User: How does a binder grip a surface where greasy aromatic rings lie among acidic and basic side chains, so that covering a ring also means approaching a charge? The target is a bacterial DUF533 domain-containing protein, and the binder is an 86-residue helical minibinder.

Target sequence: MAIRLDSIAPSLAASYWGAPTSRRERATRLACELAVRGTGLAGPEVTAALEALRTSTPDRPSLRSDMERLAARLDDEYFRLDNPGREDMRQAALQTFSKARAASALTFALSSDDSQLHEAIYEAVIAMDDPSTVIQSLETALGPGD

Starting binder: GLSEDEIVDRAYALLDEVFAEFGKDVSELIDREEVRRTVRSVLAHARSMGNPGISSNEVIMKAARFLRRRYLAPEHRPGILRLLAN

Predicted starting complex, target first:
Amino acid sequence: MAIRLDSIAPSLAASYWGAPTSRRERATRLACELAVRGTGLAGPEVTAALEALRTSTPDRPSLRSDMERLAARLDDEYFRLDNPGREDMRQAALQTFSKARAASALTFALSSDDSQLHEAIYEAVIAMDDPSTVIQSLETALGPGD
Amino acid sequence: GLSEDEIVDRAYALLDEVFAEFGKDVSELIDREEVRRTVRSVLAHARSMGNPGISSNEVIMKAARFLRRRYLAPEHRPGILRLLAN
Repeated sequence: MAIRLDSIAPSLAASYWGAPTSRRERATRLACELAVRGTGLAGPEVTAALEALRTSTPDRPSLRSDMERLAARLDDEYFRLDNPGREDMRQAALQTFSKARAASALTFALSSDDSQLHEAIYEAVIAMDDPSTVIQSLETALGPGD
Repeated sequence: GLSEDEIVDRAYALLDEVFAEFGKDVSELIDREEVRRTVRSVLAHARSMGNPGISSNEVIMKAARFLRRRYLAPEHRPGILRLLAN
């Protein structure tokens, strides 16, 4: 169900649902790359996950599991940082939340089920401080111009 | 303290109020089971940090804040954050 993507980016959602699978996959790879770069999410497992989006590899299920665990660890860190009255920790909490969304985007993108790609795009969009630039890039990637 | 069901009900009710302020219907985006999973994650984290006595109100607030951020991104506010970003 694309209701989450429709809720935050109705034009992008319309472009996604109108696009063939190959363009959906291209846009999903771009979304994950932008979210990883924009949030500063890093590590050899993140690099491997991004590479796996471009190639068929037997490591995809293992990399998906790695990204799922990374997202869970980052969400735990977010809960540690998210305390009432600790305004000095608010920016760190939000940065950690954003990294968790990027890891979650990779988790959805690495699914064997291409029906999950809109969830990857959603997570990538909410990872970003300035989603309008990312949304515009994704609409271009979904378009027939390539 | 409150039972898990009561915590979930209160977190959901708070989310309903928050989403309504932004013109959204929480029941279309978040089901009760997702709220329960989030509550359980908050409780599991508290135990791992040596705080098994976390108050029910703190659990409610942490779960609601997380779900709000995940489902009600800043651009869903009545345009204010998007205006500031653009």

Advisor: It has to match shape and charge together, across a site made of helices and their neighbouring loops. Structures and outcomes here are computed rather than measured, with each effect drawn from comparing modelled interfaces. Every mutant is built on, and judged against, the best design so far, called the incumbent.

User: What does Glu28Phe do, in a binder loop?

Advisor: It is expected to reduce affinity. The glutamate only grazes target Ile3, and the phenylalanine finds no lasting partner, so it may be a hydrophobic ring left exposed. Some packing appears elsewhere, but binder Lys24 loses a hydrogen bond to target Ser7. The starting design remains the incumbent.

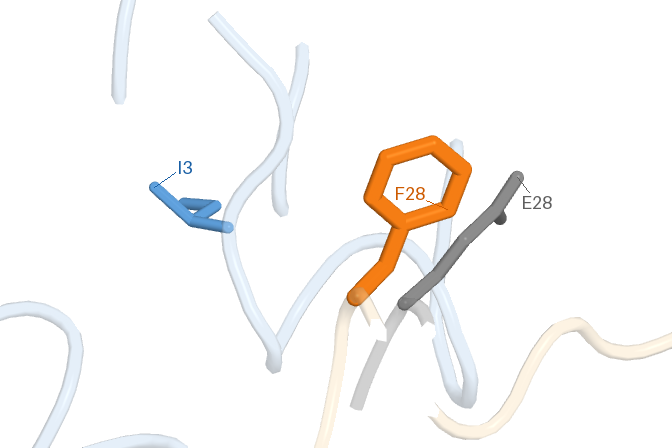
Glu28Phe near target Ile3, with the old side chain gray, the new one orange and the target in blue. In every panel, a dashed line is a polar contact in that particular model; the discussion ignores those that don't recur across predictions.

User: And Arg69Glu, on helix 3?

Advisor: A large loss of affinity is expected. The arginine hydrogen-bonds to target Tyr78, lies against Tyr78, Leu94 and Phe97, and forms a salt bridge with Asp82. With glutamate, the binder cannot be placed reliably. A short acid plausibly suits neither the hydrophobic patch nor the nearby aspartate.

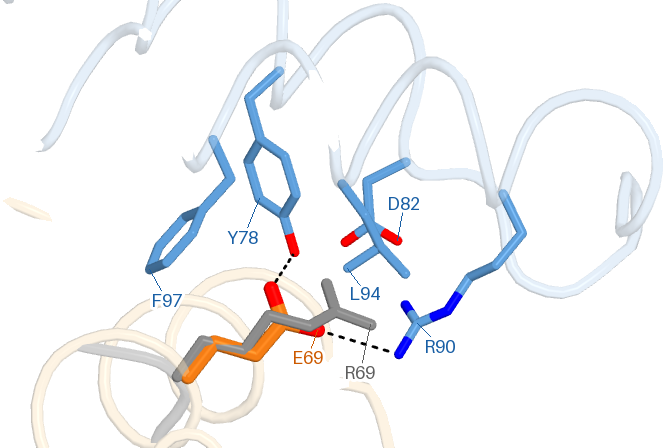
Arg69Glu with target Tyr78, Asp82, Arg90, Leu94 and Phe97.

User: What about Arg70Gly, next door?

Advisor: This is expected to reduce affinity sharply. Binder Arg70 rests on target Phe97, pairs with Glu123 and hydrogen-bonds through its backbone to Tyr122. The mutant's binding geometry is uncertain. Glycine both removes the side chain and tends to loosen helices, and this mutant alone cannot separate those effects.

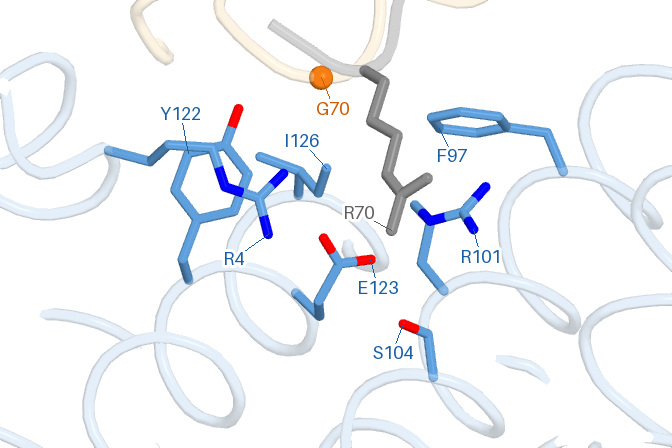
Arg70Gly among target residues including Phe97, Tyr122 and Glu123.

User: How does His45Val fare, on helix 2?

Advisor: It is expected to enhance affinity greatly, and becomes the incumbent. Histidine lies against target Phe79 and Arg80; valine keeps both and adds Asp76. Binder Ser41 now meets target Phe79 too, and binder Arg70 gains a hydrogen bond to target Ser104, though binder Arg65 loses its packing against target Asp82. The compact, nonpolar valine may let helix 2 settle more snugly.

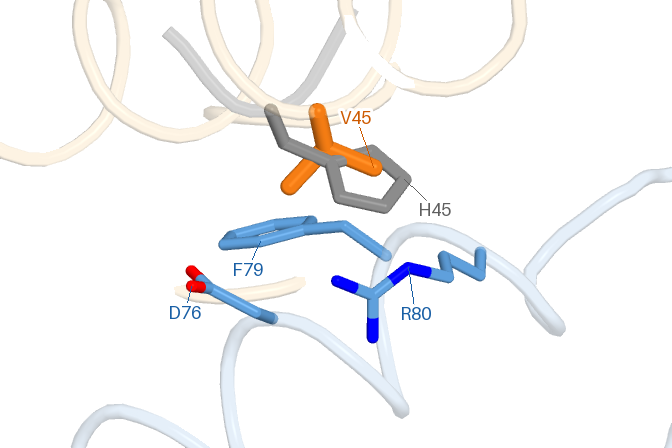
His45Val with target Asp76, Phe79 and Arg80.

User: With Val45 carried forward, what does Arg69Leu do?

Advisor: Predicted affinity is about the same, so the incumbent stands. Here the arginine covers target Leu94 and Phe97, close to the like charge of Arg90. Leucine keeps that packing and adds target Tyr78. This suggests that the arginine's hydrocarbon stem matters more than its charge.

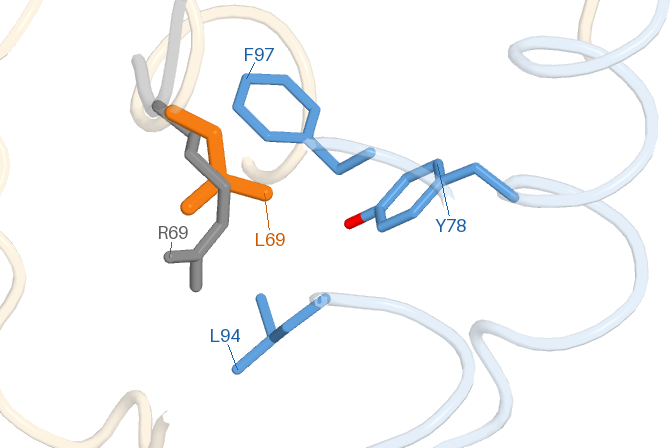
Arg69Leu with target Tyr78, Leu94 and Phe97.

User: What happens with Phe66Leu, on helix 3?

Advisor: Affinity is expected to fall steeply. The binder's phenylalanine nests among target Asp75, Tyr78, Phe79 and Phe97, and the leucine mutant yields no trustworthy arrangement. Leucine is hydrophobic too, but probably lacks the broad, flat face that this aromatic cluster accommodates.

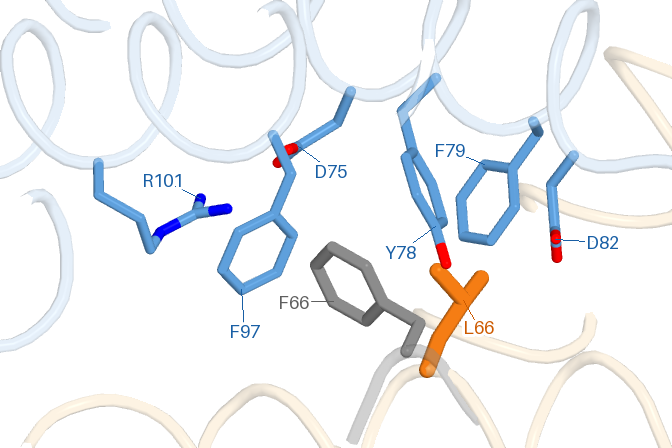
Phe66Leu laid onto the earlier design's pose, with target residues including Asp75, Tyr78, Phe79 and Phe97.

User: And Arg70Ala?

Advisor: No appreciable change in affinity is expected. Alanine gives up the salt bridge to target Glu123 and the hydrogen bond to Ser104, but also escapes the positive charges of Arg4 and Arg101, which may compensate. It still touches target Phe97 and keeps the backbone bond to Tyr122. Since so small a side chain suffices, glycine's problem in the starting design is more likely flexibility.

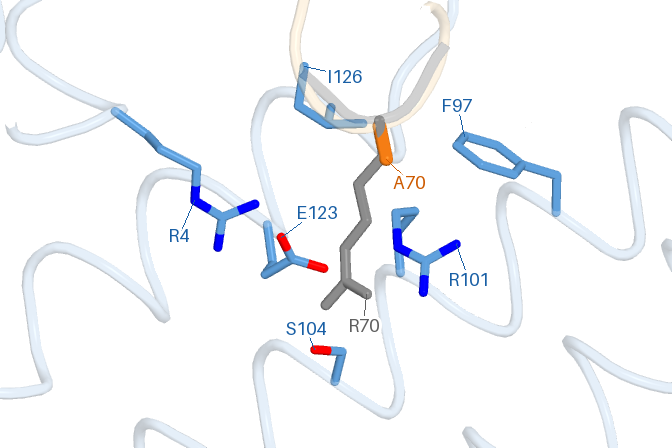
Arg70Ala with target residues including Arg4, Phe97, Arg101 and Glu123.

User: What comes of Leu29His, in a binder loop?

Advisor: Expected affinity holds level. Leucine only skims target Met1, Ala2 and Ser7, while histidine makes a backbone hydrogen bond to Arg4. Binder Glu34 also pairs with that arginine, but binder Lys24 loses a hydrogen bond to target Ser7. The region seems to trade contacts without net benefit.

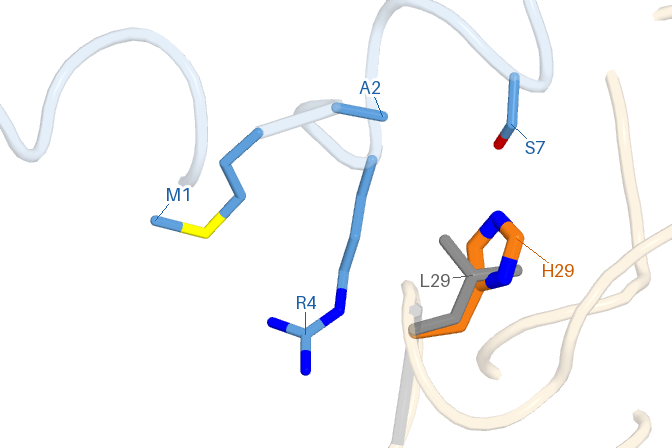
Leu29His with target Met1, Ala2, Arg4 and Ser7.

User: How about Ile80Thr, on helix 4?

Advisor: It leaves predicted affinity essentially unchanged. The isoleucine has no persistent contact with the target, and threonine only brushes target Arg90. A smaller, polar side chain is probably tolerated because the position lies at the fringe of the interface.

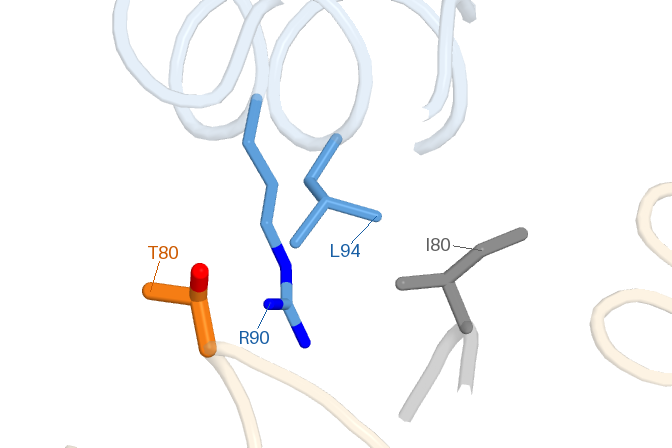
Ile80Thr near target Arg90 and Leu94, with the old binder laid onto the new pose.

User: What does Arg70His do?

Advisor: Affinity is expected to stay much as it is. Histidine replaces the salt bridge to target Glu123 with a hydrogen bond, makes another to Arg4 and leans on Arg101. The backbone bond to target Tyr122 persists, a feature shared by arginine, alanine and histidine at this position.

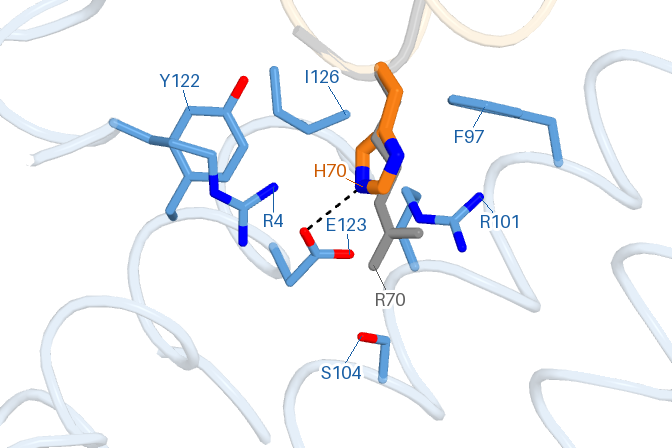
Arg70His with target residues including Arg4, Arg101, Tyr122 and Glu123.

User: And Ala73Trp, in the loop after helix 3?

Advisor: The expected effect on affinity is neutral. Alanine touches only target Ile8, whereas tryptophan also spreads over Val125, Ile126 and Pro131, and contacts shift around the target's N-terminus. The contacts do not explain why the added hydrophobic coverage brings no gain.

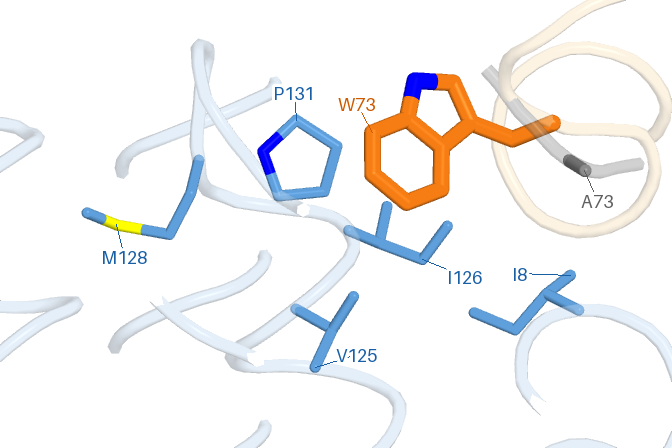
Ala73Trp with target Ile8, Val125, Ile126, Met128 and Pro131.

User: How does Phe66Val compare with the incumbent?

Advisor: It is expected to reduce affinity severely. The ring that meets target Asp75, Tyr78, Phe79 and Phe97 is gone, and no dependable placement of the binder emerges. Together with leucine, valine suggests that smaller aliphatic side chains cannot fill this space.

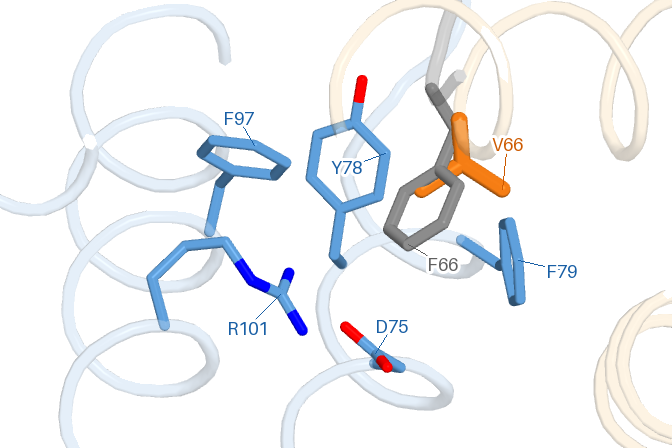
Phe66Val with target Asp75, Tyr78, Phe79, Phe97 and Arg101.

User: What follows from Arg69Phe?

Advisor: Affinity is expected to remain similar, and the incumbent is unchanged. Like the arginine, phenylalanine covers target Leu94 and Phe97, and it also reaches Tyr78, while binder Arg70 loses its hydrogen bond to target Ser104. This mirrors leucine, suggesting that the patch accepts either aliphatic or aromatic hydrocarbon.

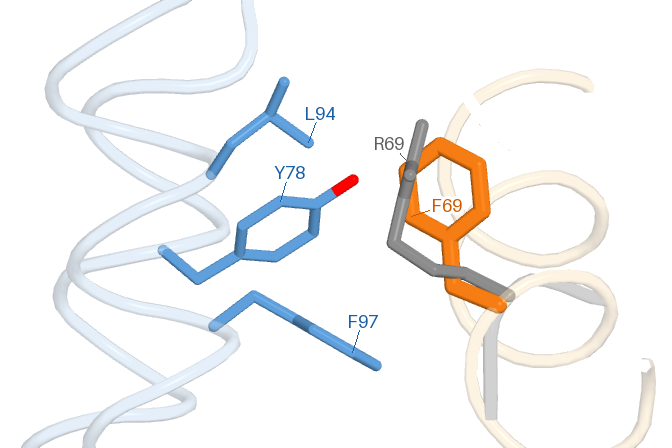
Arg69Phe with target Tyr78, Leu94 and Phe97.

User: What about Val42Lys, on helix 2?

Advisor: Much weaker binding is predicted. Valine sits against target Phe79. Lysine keeps that contact and even hydrogen-bonds to the same residue's backbone, while binder Arg70 loses its bond to target Ser104. A likely cost is drawing a charged amine out of water beside a hydrophobic patch, which a hydrogen bond may not repay.

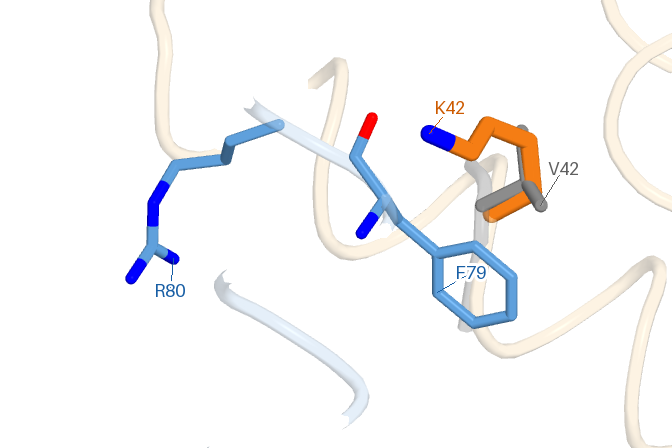
Val42Lys with target Phe79 and Arg80.

User: And Val45Trp?

Advisor: This is expected to reduce affinity. Tryptophan touches target Asp76, Phe79 and Arg80 just as valine does, and adds a hydrogen bond to the Asp76 backbone. Since both histidine and tryptophan trail valine, a ring here may hinder the seating of helix 2.

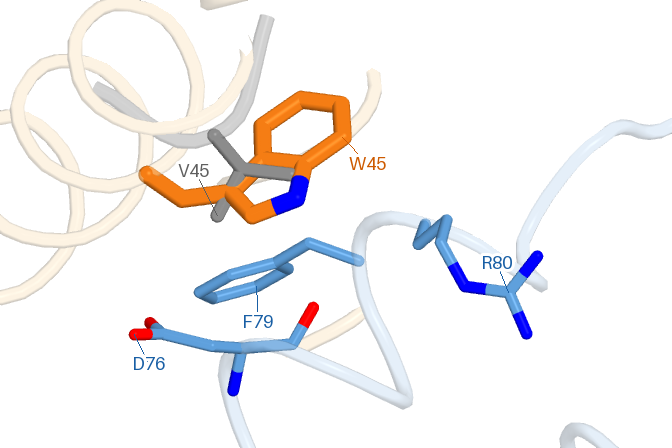
Val45Trp with target Asp76, Phe79 and Arg80.

User: What is the effect of Arg65Tyr, on helix 3?

Advisor: Predicted affinity drops. The arginine forms a salt bridge with target Asp82, whereas tyrosine makes only glancing contact with Tyr78, Asp82 and Arg90. Losing the charge pair without gaining firm packing is the probable cause.

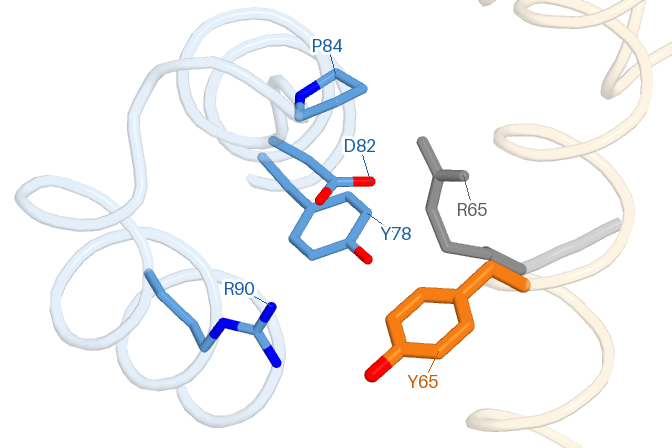
Arg65Tyr with target Tyr78, Asp82, Pro84 and Arg90.

User: And Arg68Ala, on the same helix?

Advisor: It is expected to enhance affinity, making His45Val+Arg68Ala the incumbent. Neither arginine nor alanine holds a contact with the target, so the effect appears indirect. Binder Arg69 and Arg77 gain salt bridges to target Asp129, and binder Pro74 settles against it. Binder Arg69 also leaves the vicinity of target Arg90. Alanine favors helices and thins a run of positive charges, which may help this segment reposition.

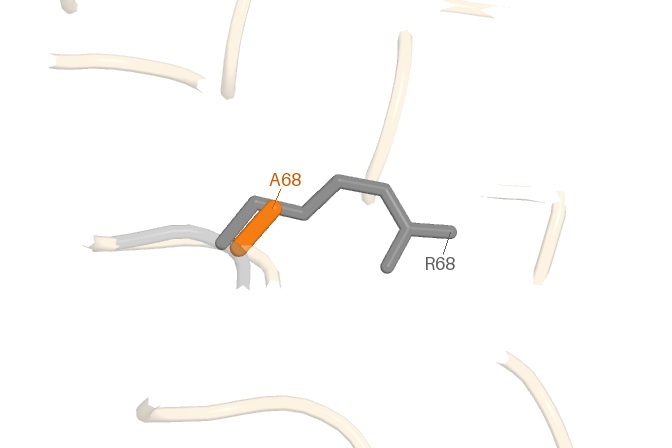
Arg68Ala, with no target residue near enough to be drawn.

User: On that background, what does Met49Glu do in helix 2?

Advisor: Little difference in affinity is expected, and methionine stays. Both side chains lie along target Arg80, and glutamate adds a salt bridge to it. The attraction may be offset by the cost of partly dehydrating the charges.

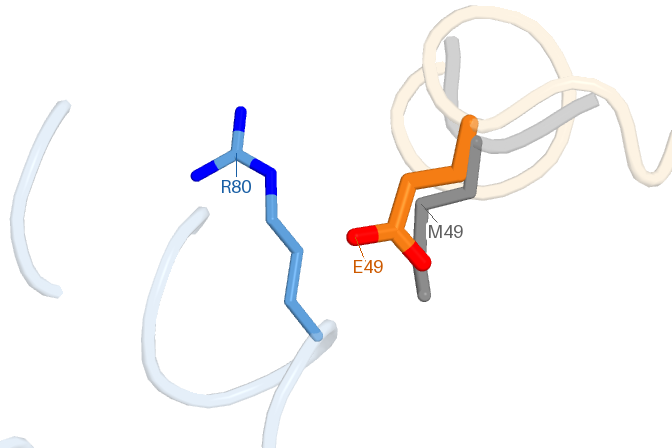
Met49Glu with target Arg80.

User: And Arg69Leu, with Ala68 in place?

Advisor: Affinity is expected to be comparable. Leucine gives up the salt bridge to target Asp129 and the contact with Leu94, but keeps Phe97 and picks up Tyr78. Binder Ser41 also slips off target Phe79. Hydrophobic packing seems able to stand in for the charge pair, and the incumbent keeps its arginine.

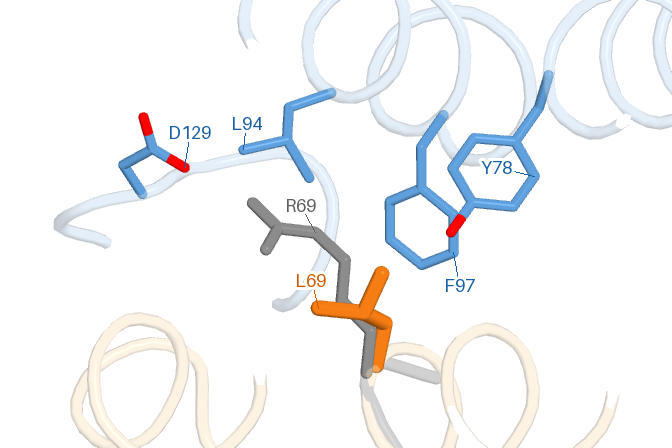
Arg69Leu with target Tyr78, Leu94, Phe97 and Asp129.

User: Which design ranks highest overall?

Advisor: His45Val+Arg68Ala, which is expected to enhance affinity greatly over the start and has a confidently modelled interface.

Final binder: GLSEDEIVDRAYALLDEVFAEFGKDVSELIDREEVRRTVRSVLAVARSMGNPGISSNEVIMKAARFLARRYLAPEHRPGILRLLAN

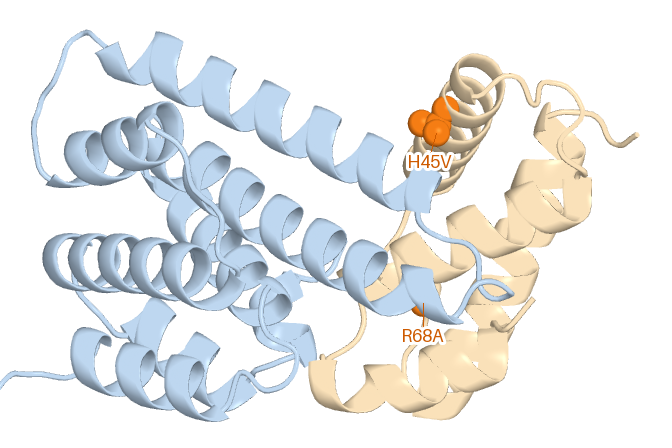
The whole final complex, with the target pale blue, the binder pale orange and the side chains that differ from the start as orange spheres.

User: So what does this target want from a binder?

Advisor: The predictions favor a close hydrophobic fit around target Tyr78, Phe79 and Phe97. At its center is binder Phe66, whose ring neither leucine nor valine replaces. Binder positions 42 and 45 favor compact, nonpolar valines against target Phe79, rather than lysine at 42 or a ring at 45. Beside this core, binder Arg65 is favored as a partner for target Asp82.

Binder position 69 accepts arginine, leucine or phenylalanine, all offering hydrocarbon to target Phe97, but disfavors glutamate. Position 70 accepts arginine, alanine or histidine, each keeping the backbone bond to target Tyr122, but disfavors glycine. Alanine is preferred over arginine at 68, apparently through its neighbours.

Toward the edges, phenylalanine at binder position 28 is best avoided, while extra packing at 73 or a salt bridge at 49 brings no predicted gain. Overall, the predictions favor an aromatic anchor, small hydrophobic side chains beside it and a well-formed helix 3 over simply adding contacts.